# Tuning a minibinder against a CBS domain protein

The target is a CBS domain-containing protein from Streptosporangiaceae. Its site is an exposed strand edge, flanked by a helix and a patch of nonpolar side chains.

Target sequence: MQVKDVMGTVAIAVRQNASFAELVATMRRFKVGAVAVIDADRRPVGVVSEDDLLLKEIGDHRHGAALLQSRKRREEQHKAAGAFAGQIMTSPAITVTAGTPVREAARLMHAHRIKQLPVIDAMTGKIVGTVHQGDLLKIFQ

Starting binder, 85 residues: QDLEDAIRKVIDLFKELLRLIERYSKAKDGDDARWYEEEIEKAFERLAKILEENNLKLIIIVLENGGIQFIVPNLNDQEFRERRR

Backbone model:
């Protein structure tokens, strides 16, 4: 059983310069909890999940409490640096190919604590889809 | 023929989806916004069903300026079934 046998029908991707607001709107519009981030050549460079957006917000709050002397500078950097997919995403992307065994995809998801993997063409590195943890669980029945 | 017909249906539904999204953005302050949201969900579900029935995958890329592009990637099983060479 290979990734190509179970991978999702529709995959949603954004470019690295997608804003925080565009990420939220995209996830709500297409009813997805995560999106792939791709470069101009359609190669995955990361994944943004709803959890990444929340953890980024929580992490910024805790970081500020630890270093009070540079609070203003950190807020300006977070506002500018945390505004786009390229800065928010989990990177580098953990990817699989269409021929990857389902057990290996599941192992990668567990090991990296992620629920979605971009699927790439092994020769070009270009995205050809995504596989979600739920897709794998359906098969184990 | 089957694959070409399915791709044409996918393109048509994707065009309809784009039109609905545009109408939705224009109706933000109106009572119609919820109706367009529901129609968008229906269009997306129908698109996914056609893709599944034809063993196709779709990548939707959200571009700068709010543009949307789609790609039907060239998967091995679909390519082999259409190409004998």
């Amino acid at each position: 059983m290979q990734v190509k046998d179970v991978m999702g029908t529709v995959a949603i991707a954004v470019r690295q310069n997608a804003s925080f607001a565009e990420l939220v709107a995209t996830m709500r519009r297409f009813k997805v909890g995560a999106v792939a981030v791709i470069d101009a050549d359609r190669r995955p460079v990361g994944v943004v999940s709803e959890d990444d957006l929340l953890l980024k917000e929580i992490g910024d709050h805790r970081h500020g409490a630890a270093l009070l002397q540079s609070r203003k500078r950190r807020e300006e950097q977070h506002k500018a640096a945390g505004a786009f997919a390229g800065q928010i995403m989990t990177s580098p992307a953990i990817t699989v190919t269409a021929g990857t065994p389902v057990r290996e995809a599941a192992r990668l998801m567990h090991a990296h604590r992620i629920k979605q993997l971009p699927v790439i063409d092994a020769m070009t590195g270009k995205i050809v889809g995504t596989v979600h943890q739920g897709d794998l669980l359906k098969i184990f029945q | 023929q089957d694959l070409e017909d399915a791709i044409r249906k996918v393109i048509d539904l994707f065009k309809e989806l784009l039109r609905l999204i545009e109408r939705y953005s224009k109706a933000k302050d109106g009572d119609d916004a919820r109706w367009y949201e529901e129609e968008i969900e229906k269009a997306f579900e129908r698109l996914a069903k056609i893709l599944e029935e034809n063993n196709l995958k779709l990548i939707i890329i959200v571009l700068e300026n709010g543009g949307i592009q789609f790609i039907v990637p060239n998967l091995n099983d679909q390519e082999f079934r259409e190409r004998r060479r």

Every structure and change in binding described here is a computer prediction rather than an experimental observation.

The binder's first strand pairs with the target's edge, L58, I60 and V62 making backbone hydrogen bonds to target T9, A11 and A13. On one side, the binder's helices meet target V10, R29 and F30; on the other, its strands meet I38, R42 and V128. Each variant is built on the best design so far and compared with it.

## 1. D77E

The predicted verdict on D77E is inconsequential. Neither acid makes lasting contact with the target from this binder loop, so the extra methylene has no evident partner. The starting design stays.

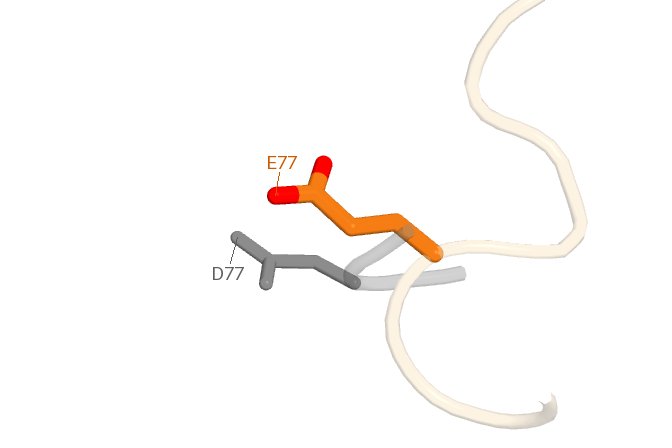
D77E, with no target residue near enough to draw; close-ups show the old side chain in gray, the new in orange and target residues in blue. Only one of the repeated predictions is pictured each time, with dashes for its possible hydrogen bonds; some don't hold up in repeat predictions, and the text doesn't count them.

## 2. L58W + E64L + I71Y

L58W + E64L + I71Y likely disfavors complex formation, and strongly. Beforehand, L58 touches target V10, E64 hydrogen-bonds to target N17, and I71 lies against target R42. Afterwards the binder cannot be placed reliably. The aromatics may crowd the interface, and leucine cannot replace glutamate's hydrogen bond, but no single swap can be blamed. All are dropped.

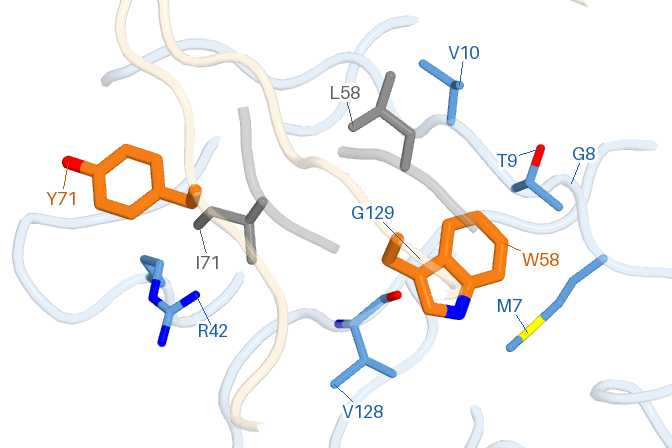
L58W + I71Y, with target M7 through V10, R42, V128 and G129.

## 3. L58R

With L58R, predicted affinity falls far below the best design so far. Leucine pairs its backbone with target T9 and A11 and rests against V10; with arginine, the binding geometry becomes uncertain. A charge is probably poorly accommodated in this nonpolar spot, so leucine stays.

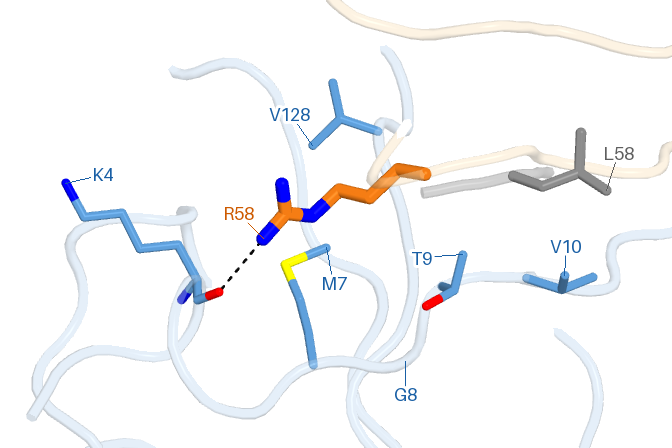
L58R, with target K4, M7 through V10, and V128.

## 4. L17M + L51M + I71T

For L17M + L51M + I71T, the computed affinity declines. In the binder's helices, position 17 loses a faint touch on target F30, while M51 preserves leucine's contact with target T9. On the second strand, T71 only grazes target R42. Threonine may cover arginine's aliphatic stem less well than isoleucine, though the swaps are not separated. None is kept.

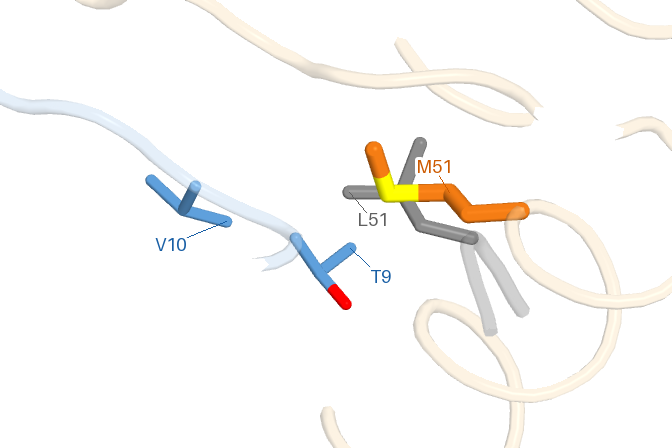
L51M, with target T9 and V10.

## 5. I71L

I71L is judged inconsequential for predicted binding. Leucine lies against target R42 as isoleucine does, suggesting that the branching of this aliphatic side chain matters little. I71 is retained.

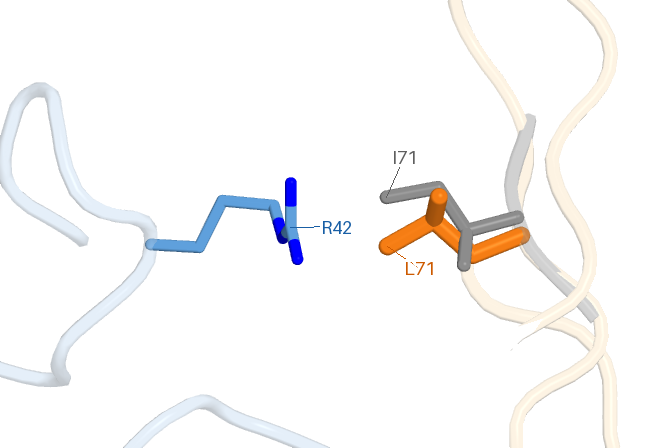
I71L, with target R42.

## 6. L58I

L58I likely leaves complex formation unaffected. The backbone bonds to target T9 and A11 survive, as does the contact with V10. Unlike arginine, isoleucine preserves leucine's size and nonpolar character, which probably explains the tolerance. L58 stays.

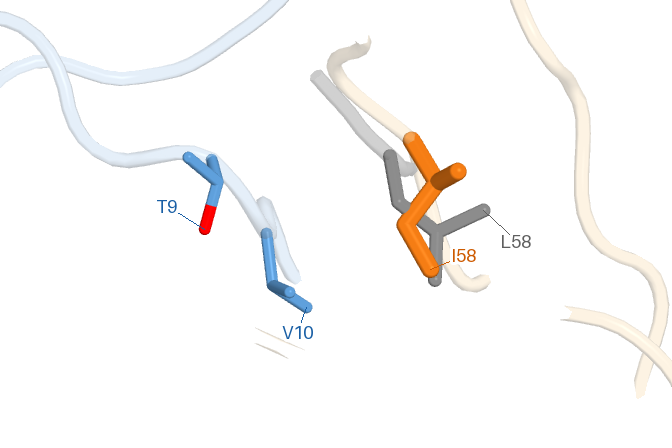
L58I, with target T9 and V10.

## 7. P73L

P73L raises predicted affinity far above the best design so far. Both residues contact target V128 from the binder's second strand, so a new partner is not the explanation. Leucine may fit the valine more closely, and it restores a backbone NH that could steady the strand. P73L is carried forward.

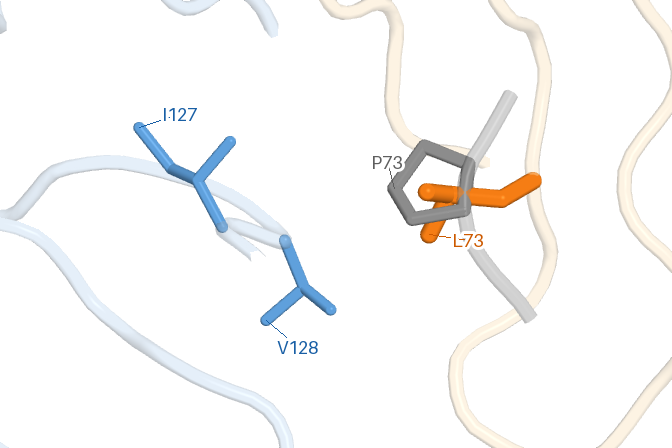
P73L, with target I127 and V128.

## 8. V62P

With V62P, computed affinity shows no real departure from the best design so far. Proline, lacking an amide hydrogen, loses the backbone bond to target A13 but meets target T26; binder I61 also loses target R42. The new contact may offset these losses, or this end of the pairing may be forgiving. Valine stays.

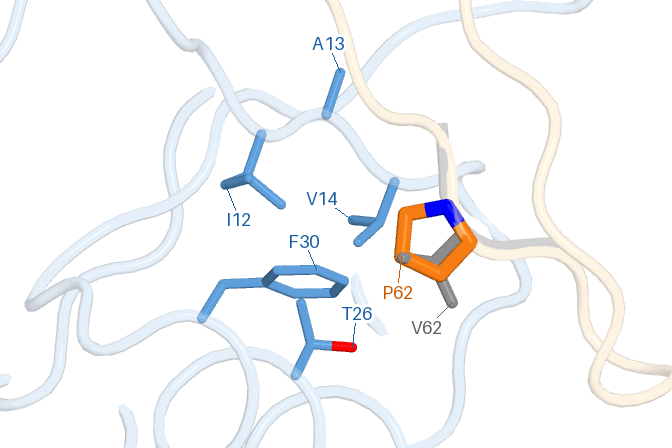
V62P, with target I12, A13, V14, T26 and F30.

## 9. F14W

The modelled verdict on F14W is detrimental. In the current best design, this first-helix phenylalanine sits against target F30, whereas tryptophan only brushes it. Binder I68 also loses target R29, and binder E79 its salt bridge to target R42. The larger ring may shift the binder out of position. F14 is retained.

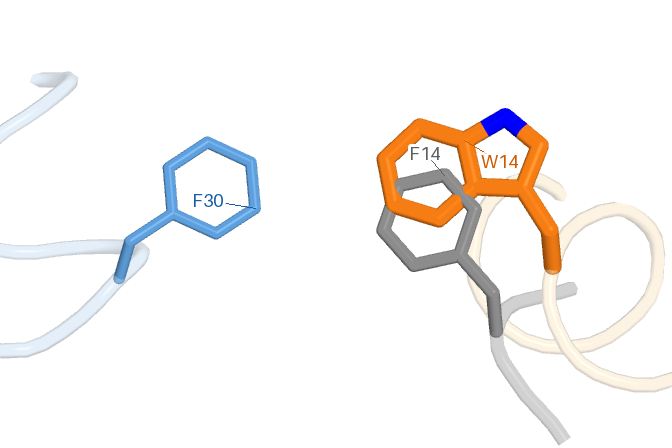
F14W, with target F30.

## 10. I21Q

I21Q likely favors complex formation. Isoleucine, on the first helix, makes nonpolar contact with target R29 and F30. Glutamine stays against R29 and hydrogen-bonds to both its side chain and its backbone, a plausible source of the gain.

Elsewhere, binder F44 gains target K31 and binder V62 gains target T26 and F30, while binder L18 leaves F30 and the E79 salt bridge opens. I21Q joins P73L in the best design so far.

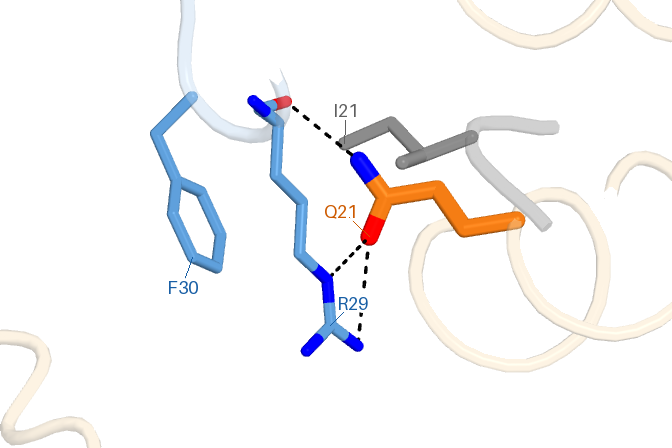
I21Q, with target R29 and F30.

## 11. I59V

I59V matches the best design so far in predicted affinity. Valine still reaches target V128 from the first strand, so the missing carbon seems dispensable. Binder E79 regains its salt bridge to target R42, but binder R81 brings a like charge close, and V62 loses target T26. I59 stays.

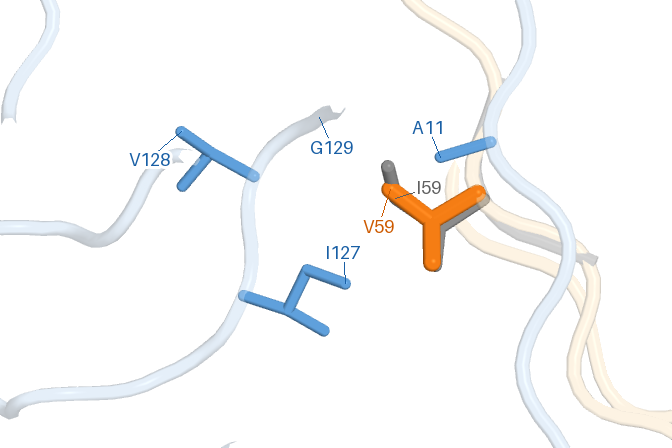
I59V, with target A11, I127, V128 and G129.

## 12. L63Y

For L63Y, computed affinity is essentially unchanged. Tyrosine turns a glancing contact with target R15 into a fuller one, as aromatic rings often do with arginine, while binder V62 loses target F30. The effects may cancel, and the swap is left behind.

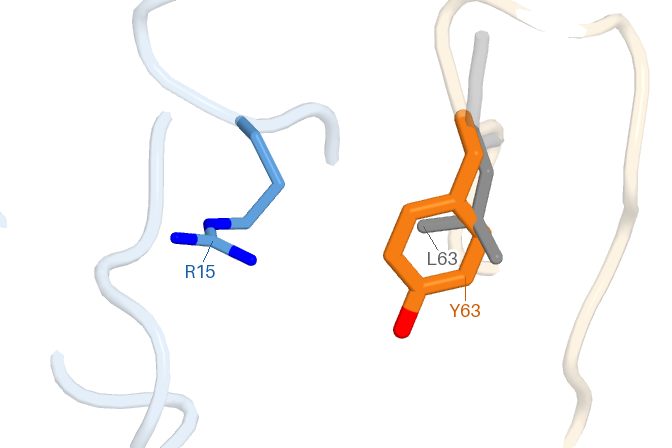
L63Y, with target R15.

## 13. E64N

E64N comes out as inconsequential in the prediction. By now, this first-strand glutamate only skims target E22. Asparagine hydrogen-bonds to the side chain and backbone of target N17, but exposed bonds compete with water, which may be why they add so little. E64 stays.

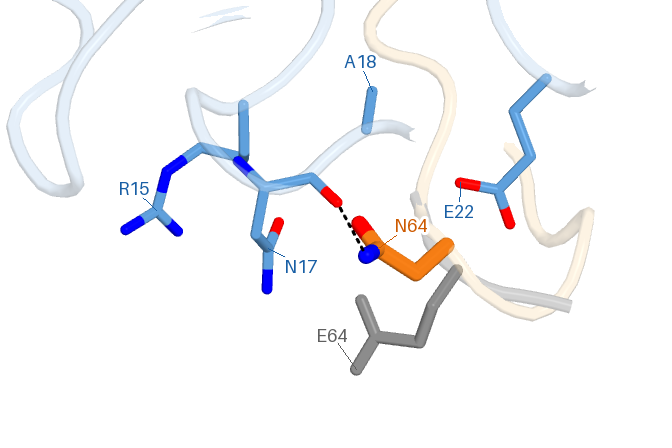
E64N, with target R15, N17, A18 and E22.

## 14. F44M + L58F + L75F

F44M + L58F + L75F likely disfavors complex formation. On the second helix, M44 loses target K31 and keeps only a trace of the F30 contact. F58 preserves the strand pairing and the contact with target V10, while loop residue F75 loses leucine's hold on target M7 and V128.

Binder V62 and I68 also leave F30, and V62 leaves T26, although the E79 salt bridge returns. Thinner nonpolar contact is a reasonable explanation, but it cannot be assigned to one swap. The set is discarded.

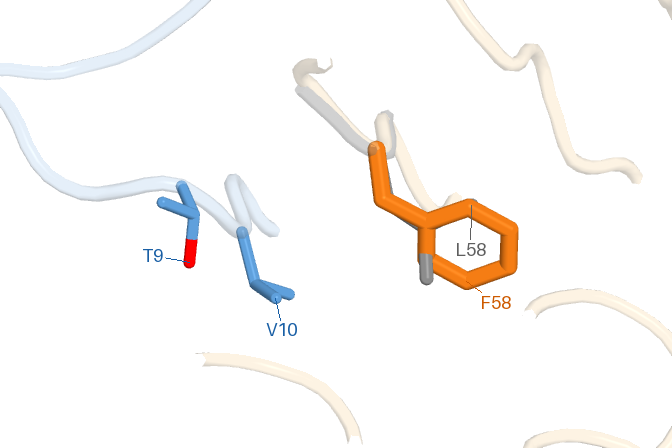
L58F, with target T9 and V10.

## 15. L18K

With L18K, predicted affinity drops sharply. Leucine only grazes target R29, lysine makes no persistent contact, and binder I68 loses target F30. These small changes hardly explain the result. Lysine may disturb the packing of the binder's first helix or be repelled by R29. L18 stays.

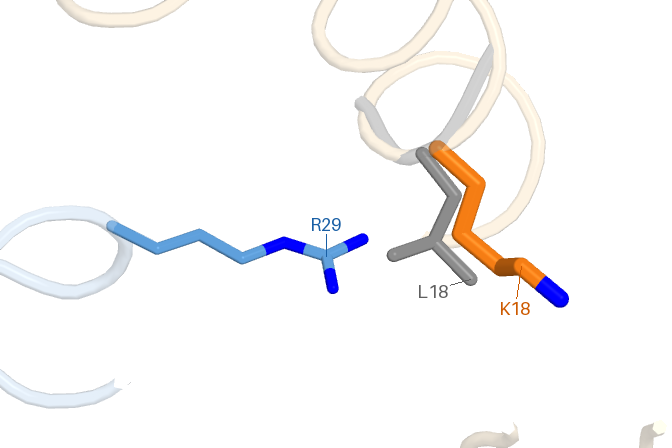
L18K, with target R29.

## 16. A48V + K57H + D77G

For A48V + K57H + D77G, computed affinity improves on the best design so far. V48, on the second helix, extends alanine's light touch on target T9 to V10. H57, on the first strand, keeps lysine's contacts with target M7 and T9 and adds a hydrogen bond to the G8 backbone. In the loop, G77 just reaches target D121, where aspartate had no steady partner.

Binder F44 trades target F30 and K31 for V10, which L58 no longer touches. Binder L75 gains target K4, and E79 again bridges to target R42. The added hydrogen bond or the removal of an acid near D121 could help, but neither is isolated. All three swaps are carried forward.

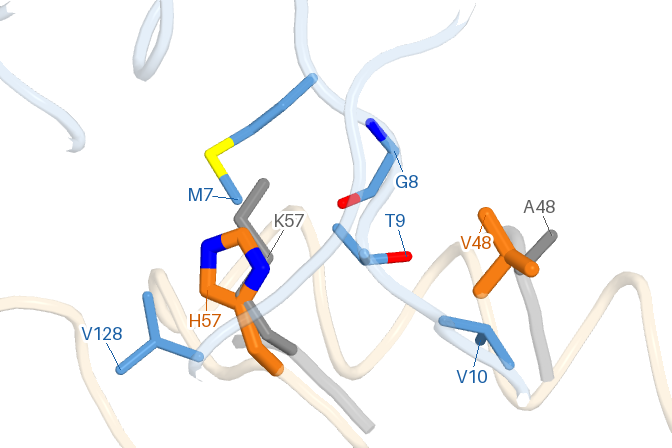
K57H + A48V, with target M7 through V10, and V128.

## 17. E22N + V72I + R83I

The predicted verdict on E22N + V72I + R83I is inconsequential. These binder positions, in the first helix, second strand and tail, make no lasting target contact before or after. Binder I68 loses target R29 without evident cost. The swaps are not adopted.

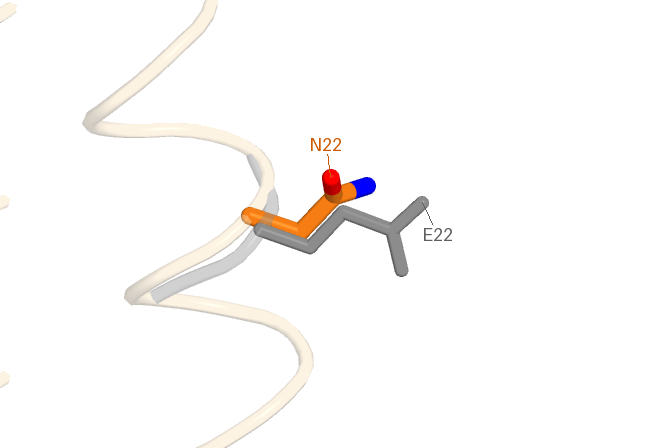
E22N on the binder, with no target residue near enough to draw.

## What this target wants from a binder

The overall best is variant 16, carrying I21Q + A48V + K57H + P73L + D77G. Its interface is modelled with confidence, and it is predicted to bind far better than the start.

Final sequence: QDLEDAIRKVIDLFKELLRLQERYSKAKDGDDARWYEEEIEKAFERLVKILEENNLHLIIIVLENGGIQFIVLNLNGQEFRERRR

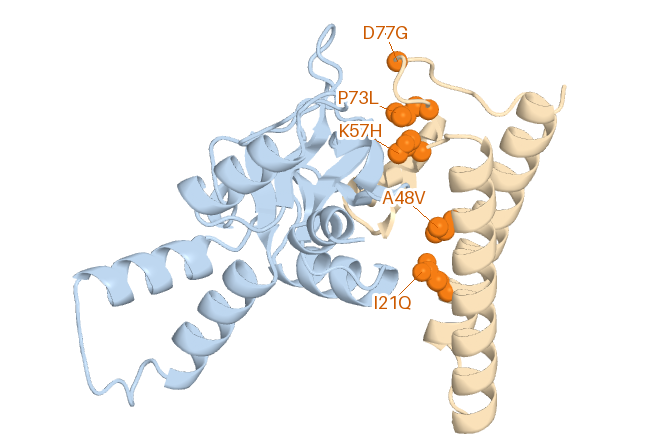
The final complex, with the target in pale blue, the binder in pale orange and the changed side chains as orange spheres.

The predictions favor a paired strand surrounded by nonpolar side chains. Binder L58, I60 and V62 supply the backbone bonds to target T9, A11 and A13, although the bond at 62 appears expendable. I60 covers target V10, I12 and F30, with F44, V62 and I68 around that face. Opposite, I59, L73 and L75 gather around target V128, and I61 and I71 lie against target R42, which also pairs with binder E79.

Among single swaps, leucine at 73 gives the largest predicted gain, followed by glutamine at 21, whose amide suits target R29. V48, H57 and G77 are supported only as a group. Leucine or isoleucine serves at 58 and 71, and isoleucine or valine at 59. Fuller contacts at 63 and 64 bring no predicted benefit.

The predictions argue against a positive charge at binder 18 or 58, and against tryptophan at 14. Aromatics at 58, 71 and 75, threonine at 71 and methionine at 44 also deserve caution, though they fare poorly only in combinations and are never tested alone.